Side-chain variation in a minibinder against glyoxalase

The target was glyoxalase.

Target sequence: MSAAGPYDHIDLRVREVAPLRPFYDALMFALGLQTVVAPEGERSYYSNRRDQPFFGLTEDPGHVPNSSRVAFGAATRDDVDRVAWAVRRAGAHKLEGPEVCTDYRQPYYAAFFEDAEGNRFEVCCRH

Starting binder sequence: MTLSELLEKLQKKGFTGISAEELRKEIKKLVAVYLKEKDNLTEIDRENFKTALGVMLAYLKEIEKEEKEKQ

Computed backbone of the complex, before any changes:
């Protein structure tokens, strides 16, 4: 499984990293990106295999959230449920689902949520 | 069970529906396994331990609050 997909990583801007740490630590732990590298003003999340896609936060006080959404894939519906449970306990805003999303090509099971600044996310399962 | 194995199990299992009492036991187990191996851990294992412990402590705080409000 060495073929790279078109996506390598996300480098998301947030206004303040520290208040958002509980949300991102929980989200990324549930997604299997639990290895943290956190130089000043940054917090990046990797899998145990550090050479895989990663997710990074960069502090930018001028950041303004928009309608863009990052959707994470999940292998099973139970994985979607586990992520939703985690972010609910870790300060997610506007959490919707998990549920079957009838507006999408079936099967599609997903949860939608935001961090406290309004940056938008989804976790979805196509099984 | 090694620390790496315990961390993988916790990540895959998650914490859906866990009680505060159960979570305290899991935290104690995680810390005990860490202390047994700490002189032989990789940097990655140490960082993963810190992340897992932080997440579990945050959940414990929220779950304890929820359980107190149900009394």
């Amino acid at each position: 499984m060495s073929a790279a997909g078109p996506y390598d990583h996300i480098d998301l801007r947030v206004r303040e990293v520290a208040p958002l740490r509980p949300f991102y630590d929980a989200l990324m732990f549930a997604l299997g990106l639990q290895t943290v590298v956190a130089p000043e003003g940054e917090r990046s999340y990797y899998s145990n295999r550090r050479d895989q896609p990663f997710f990074g936060l960069t502090e930018d006080p001028g950041h303004v959230p928009n309608s863009s959404r990052v959707a994470f894939g999940a292998a099973t519906r139970d994985d979607v449920d586990r992520v939703a449970w985690a972010v609910r306990r870790a300060g997610a805003h506007k959490l919707e689902g998990p549920e079957v999303c009838t507006d999408y090509r079936q099967p599609y099971y997903a949860a939608f949520f935001e961090d406290a600044e309004g940056n938008r996310f989804e976790v979805c399962c196509r099984h | 069970m090694t620390l790496s194995e315990l961390l993988e199990k916790l990540q895959k299992k998650g914490f859906t529906g866990i009680s505060a009492e159960e979570l305290r036991k899991e935290i104690k187990k995680l810390v005990a396994v860490y202390l047994k191996e700490k002189d032989n851990l990789t940097e990655i294992d140490r960082e993963n331990f810190k992340t897992a412990l932080g997440v579990m402590l945050a959940y414990l705080k929220e779950i304890e609050k929820e359980e107190k409000e149900k009394q």

All structures and binding effects described here were predicted by computation, and none was measured in an experiment.

1. Mutating the binder's Gln11 to Arg and Leu41 to Glu lowered predicted binding. Gln11, in helix 1, had hydrogen-bonded to the backbone of target Phe29 and Ala30 and, through its own backbone, to target Arg82. Arginine still lay against this patch but made none of those bonds. Loop position 41 had no lasting contact with the target in either form, so position 11 was the likelier cause. The starting design remained the incumbent, the best design so far and the parent of the next candidate.

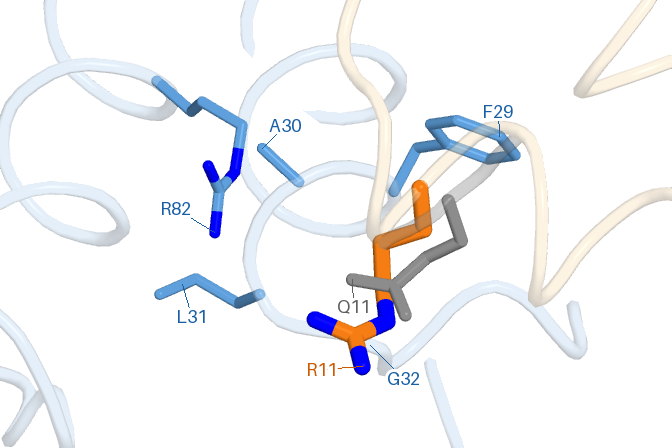
Gln11 to Arg near target Phe29, Ala30, Gly32 and Arg82, with the old side chain in gray, the new one in orange and target residues in blue. Dashes in these pictures mark polar contacts in a single prediction; a bond that most other predictions lack is treated as absent in the text.

2. Once Gln11 to Asp and Phe15 to Met were made, the binder was predicted to grip the target far more loosely than the incumbent did. The candidate could not be placed reliably on the target. Aspartate may have been too short to replace the hydrogen bonds of Gln11, and methionine lacked the ring that Phe15, in the loop after helix 1, had rested on target Trp85. Neither effect was isolated, and both mutations were dropped.

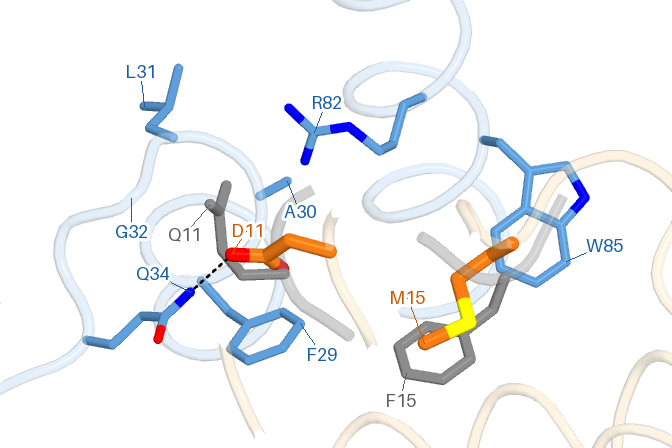
Gln11 to Asp and Phe15 to Met, with target Phe29, Ala30, Arg82 and Trp85.

3. For Lys12 to Trp with Tyr59 to Ile, the predicted outcome was a loss of affinity. In helix 1, Lys12 had only grazed target Arg82, whereas tryptophan lay against target Ala30, Arg82 and Ala86. In helix 3, Ile59 kept the tyrosine's contacts with target Trp85 and Arg89 but no longer reached Ala26 or Ala86. Binder Leu7 and Lys13 gained contacts, while Gln11 lost its hydrogen bonds to the target backbone. The new packing apparently did not repay these losses, and the incumbent stood.

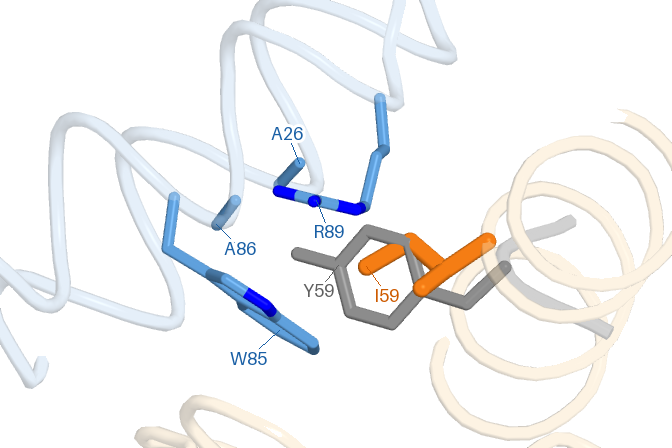
Tyr59 to Ile, with target Ala26, Trp85, Ala86 and Arg89.

4. Here Ile63 to Val and Glu66 to Leu, both in helix 3, weakened computed binding. Valine still touched target Trp85, as isoleucine had. Leucine stayed against target Arg89 but, being uncharged, could not form the salt bridge that Glu66 had made with it. The lost charge pair was a plausible cause, although the smaller side chain at position 63 may have contributed. Neither mutation was kept.

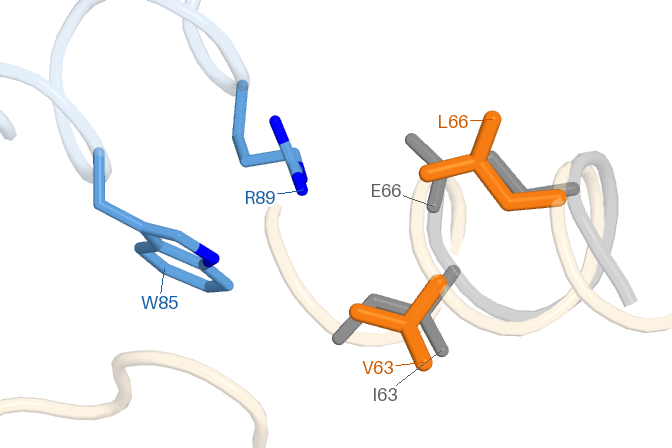
Ile63 to Val and Glu66 to Leu beside target Trp85 and Arg89.

5. With Val55 to Ile in place, the binder was expected to hold the target about as tightly as the incumbent did. Val55, in helix 3, sat against target Asp25 and Ala26, and the slightly larger isoleucine reached target Phe29 as well. The site seemed to accept either branched, nonpolar side chain, with no evident reward for the added contact. Valine was retained.

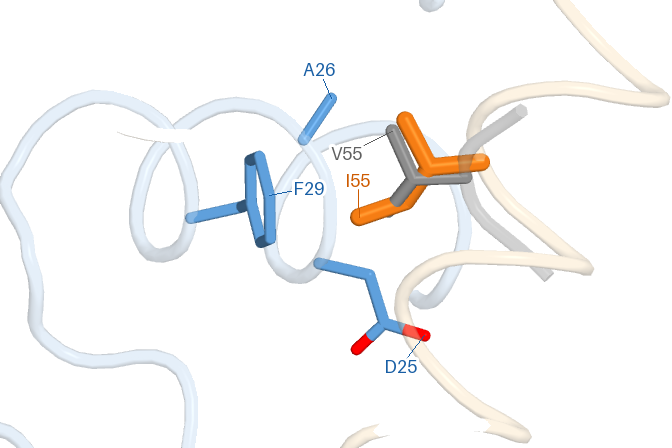
Val55 to Ile, with target Asp25, Ala26 and Phe29.

6. For Gly14 to Glu, the prediction was essentially no change in affinity. This loop glycine had brushed target Arg82, and glutamate made only glancing contact with target Asp78 and Arg82, forming no salt bridge. Elsewhere, binder Val55 gained contact with target Phe29, while binder Thr16 and Tyr59 lost touch with target Trp85 and Ala26, respectively. These shifts may have offset one another. The incumbent was unchanged.

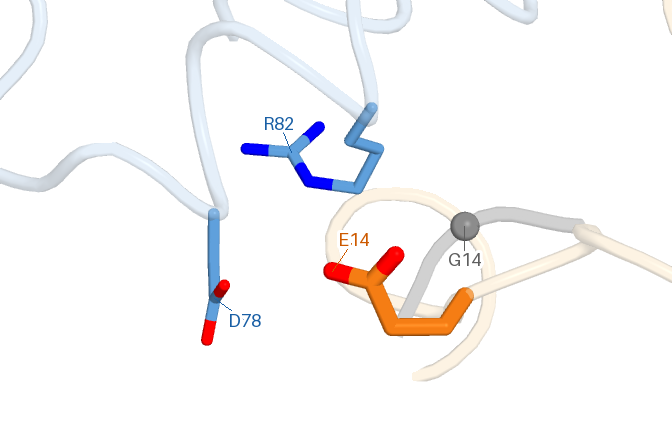
Gly14 to Glu near target Asp78 and Arg82.

7. Together, Leu7 to Ile and Tyr59 to Phe raised predicted binding. Leu7, in helix 1, had made no consistent contact, but isoleucine settled against target Phe29. Phe59 preserved the tyrosine's packing with target Ala26, Trp85, Ala86 and Arg89, which suggested that the ring mattered there and the hydroxyl was dispensable. The gain could have come from the new nonpolar contact, from removing a polar group from a largely nonpolar site, or from both. This candidate became the incumbent.

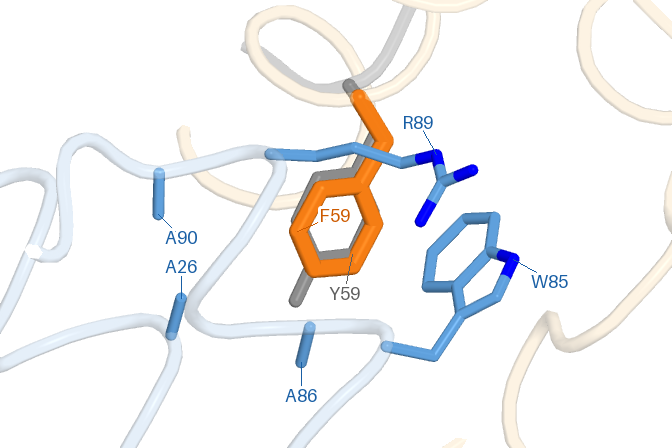
Tyr59 to Phe among target Ala26, Trp85, Ala86, Arg89 and Ala90.

8. After Lys13 to Gln, the modelled grip on the target was about as tight as the incumbent's. Both side chains, at the end of helix 1, only skimmed target Arg82. Removing a positive charge near an arginine can relieve repulsion, but this position was probably too peripheral for that to matter. Lysine stayed.

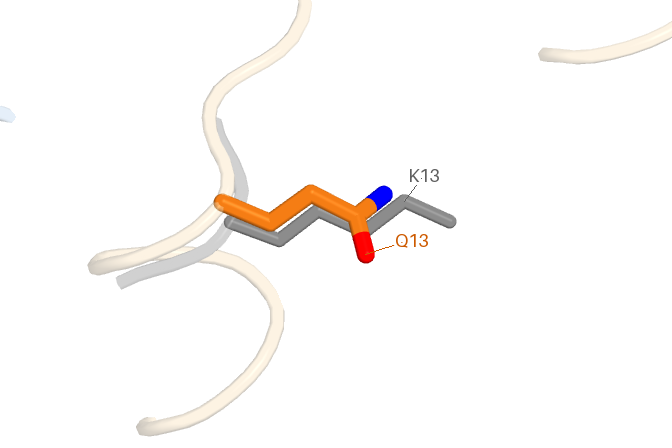
Lys13 to Gln, with no target residue near enough to be drawn.

9. For Phe59 to Tyr with Glu66 to Arg, the computed result was a loss of affinity. The restored tyrosine touched the same target residues as phenylalanine, while Arg66 replaced the salt bridge with a positive charge close to target Arg89. A new hydrogen bond from binder Thr51 to the backbone of target Gln34 evidently did not compensate. Repulsion was a likely contributor, though its effect could not be separated from that of the returning hydroxyl. Both mutations were discarded.

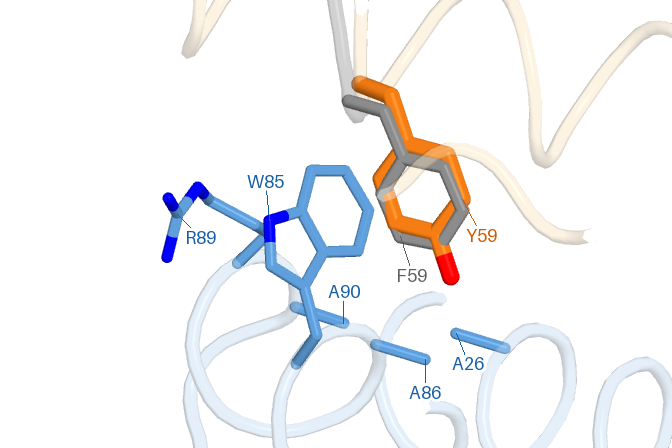
Phe59 to Tyr among target Ala26, Trp85, Ala86, Arg89 and Ala90.

10. Here Lys13 to Arg and Glu66 to Leu sharply lowered predicted binding, and no dependable bound arrangement emerged. Leucine again removed the salt bridge to target Arg89, while position 13 had only been at the fringe of target Arg82. The known contacts did not explain why the loss was so much larger than in candidate 4, which also carried Leu66. The incumbent was kept.

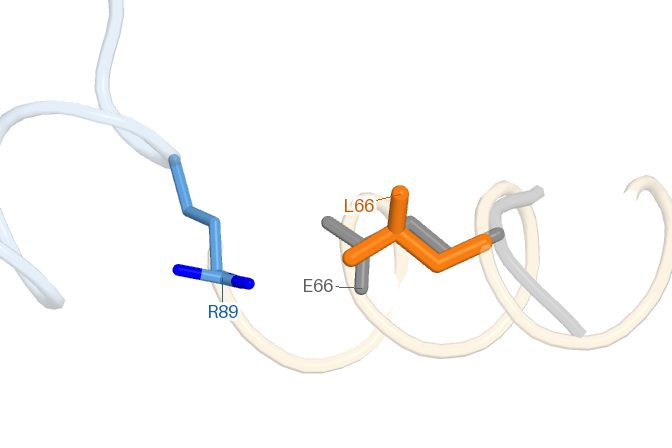
Glu66 to Leu beside target Arg89, with the candidate overlaid on the incumbent's pose.

11. Once Phe15 to Asp and Glu62 to Pro were introduced, the binder was predicted to hold the target far more loosely than the incumbent did, and its placement became uncertain. In the incumbent, Phe15 lay against target Phe29 and Trp85, an aromatic surface poorly suited to a small, charged side chain. Glu62 lay against target Arg89 from within helix 3, where proline would tend to disrupt the backbone. Either mutation could have done the damage, and neither was carried forward.

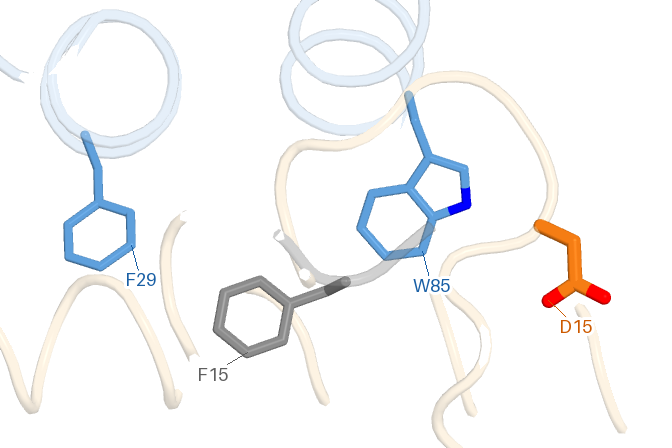
Phe15 to Asp near target Phe29 and Trp85, with the candidate overlaid on the incumbent's pose.

12. For Glu66 to Tyr alone, the predicted outcome was a large loss of affinity, with no trustworthy model of the complex. This single mutation showed that position 66 mattered in its own right, probably through its salt bridge to target Arg89. Charge was unlikely to be the whole explanation, since the candidate bearing Arg66 had suffered less; the bulky ring may also have fitted poorly. Glutamate was retained.

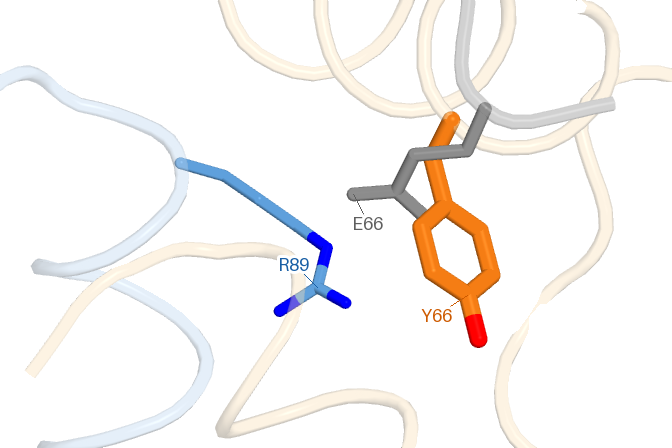
Glu66 to Tyr beside target Arg89, with the candidate superimposed on the incumbent's pose.

13. Mutating Thr16 to Ile strengthened computed binding. The loop threonine had touched only target Trp85, whereas isoleucine spread across target Asp81, Arg82 and Trp85. A larger, nonpolar side chain probably covered the tryptophan and its surroundings better. Other contacts shifted too: binder Gln11 and Asn48 engaged target Gln34, and binder Val55 reached target Phe29 as binder Ile7 left it. Gln11 also gave up its hydrogen bond to target Ala30 and its contact with target Gly32. This candidate became the incumbent.

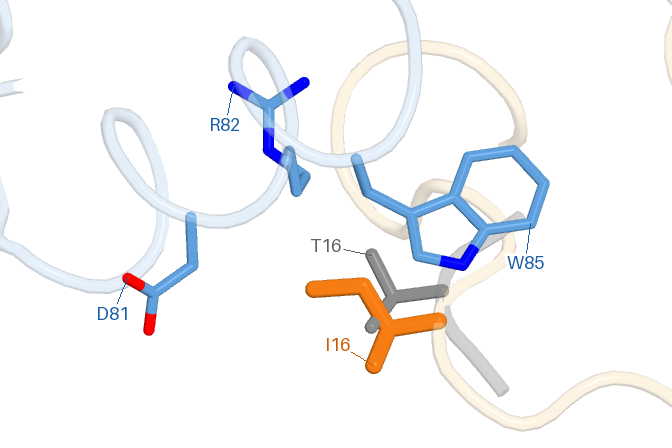
Thr16 to Ile, with target Asp81, Arg82 and Trp85.

14. With Val55 to Met and Glu66 to Ile made, the expected grip was far looser than the incumbent's, and no binding mode could be assigned with confidence. Isoleucine could not pair with the charge of target Arg89. The longer methionine may also have crowded the site where valine met target Asp25, Ala26 and Phe29, but it was not tested alone. The pair was rejected.

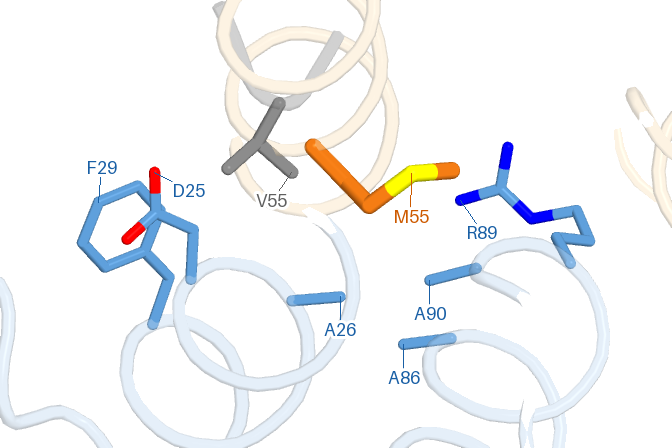
Val55 to Met, with target Asp25, Ala26, Phe29, Ala86, Arg89 and Ala90.

15. For Ser4 to Asn with Ile16 to Thr, the prediction was a fall in affinity. In the incumbent, Ser4 of helix 1 hydrogen-bonded to target Asn48, and its replacement found no stable partner. Thr16 kept contact with target Trp85 but withdrew from Asp81 and Arg82. The result agreed with candidate 13, whose mutation it reversed, although the lost hydrogen bond may have added to the cost. Ser4 and Ile16 stayed.

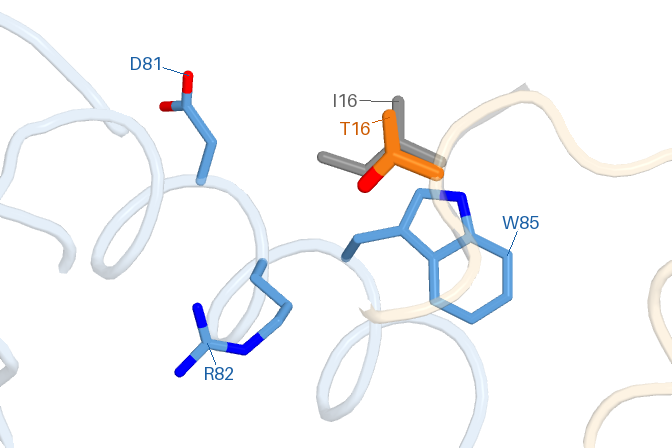
Ile16 to Thr, with target Asp81, Arg82 and Trp85.

16. Here Leu10 to Phe and Ala58 to Thr raised modelled binding. In helix 1, Leu10 had scarcely reached target Phe29, but phenylalanine packed against it, and binder Ile7 regained its contact there. In helix 3, Thr58 met target Ala90, where alanine had made no regular contact. Meanwhile binder Phe15 lost touch with target Phe29, and binder Phe59 with target Arg89. Both larger side chains seemed to fill unused space, so neither could be given sole credit. The candidate replaced the incumbent.

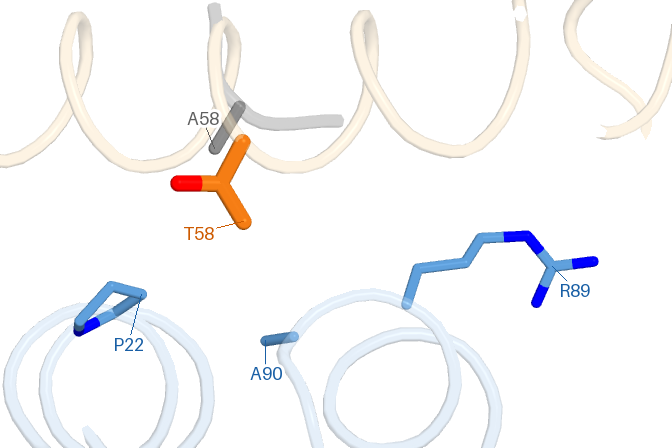
Ala58 to Thr near target Pro22, Arg89 and Ala90.

17. Once Ile16 to Val and Ala52 to Glu were made, the binder was predicted to grip far more loosely than the incumbent did, and it took up no well-defined position on the target. Ala52, in helix 3, had sat directly against target Phe29, where a longer, charged side chain would probably be hard to accommodate. Valine shortened a side chain that had rested on target Asp81 and Trp85. Glu52 was the more drastic chemical change, but its share of the loss was not established. Neither mutation was adopted.

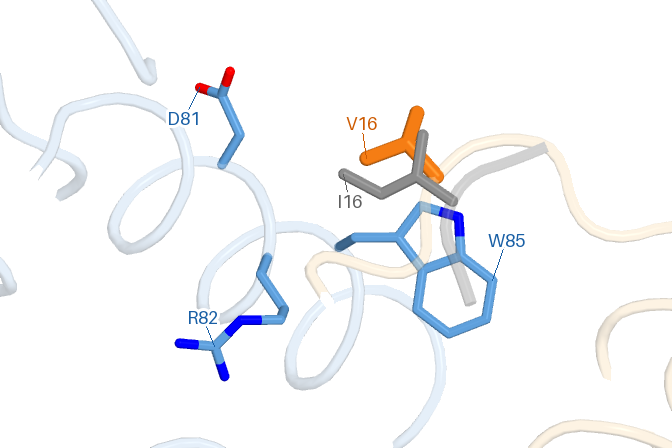
Ile16 to Val near target Asp81, Arg82 and Trp85, with the candidate superimposed on the incumbent's pose.

The best design overall was candidate 16, which carried Leu7 to Ile, Leu10 to Phe, Thr16 to Ile, Ala58 to Thr and Tyr59 to Phe. Its predicted binding was far better than that of the starting design, and its interface was modelled with confidence.

Final binder sequence: MTLSELIEKFQKKGFIGISAEELRKEIKKLVAVYLKEKDNLTEIDRENFKTALGVMLTFLKEIEKEEKEKQ

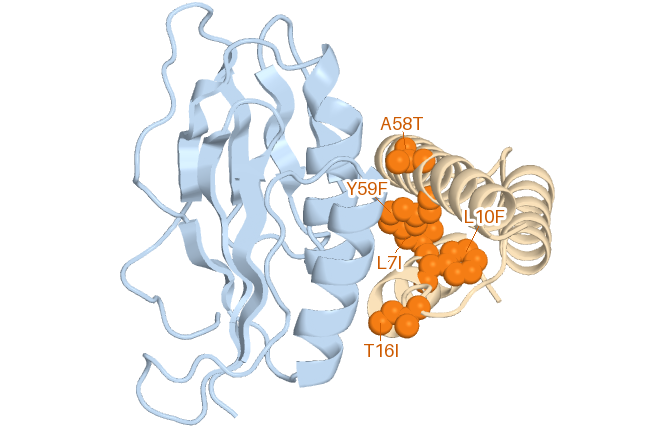
The whole final complex, with the target in pale blue, the binder in pale orange and the side chains that differ from the start as orange spheres.

The predictions favored a binder that covered target Phe29 and Trp85 with nonpolar side chains. Binder Ile7, Phe10, Ala52 and Val55 gathered around Phe29, with isoleucine serving about equally well at position 55. Binder Phe15, Ile16, Ile18, Phe59 and Ile63 surrounded Trp85. Isoleucine over threonine at position 16 was the only gain traced to a single mutation; Ile7 with Phe59, and Phe10 with Thr58, were favored as pairs.

Among polar residues, the predictions favored glutamine at binder position 11, hydrogen-bonded to target Gln34 and the backbone of Phe29, and glutamate at position 66, paired with target Arg89. Every candidate that replaced either fared worse. Binder Asn48 also hydrogen-bonded to target Thr35 and Asn48, but was never varied. On the less direct evidence of paired mutations, the predictions argued against acidic side chains at binder positions 15 and 52, against removing the aromatic ring at 15 or 59, and against proline at position 62 in helix 3.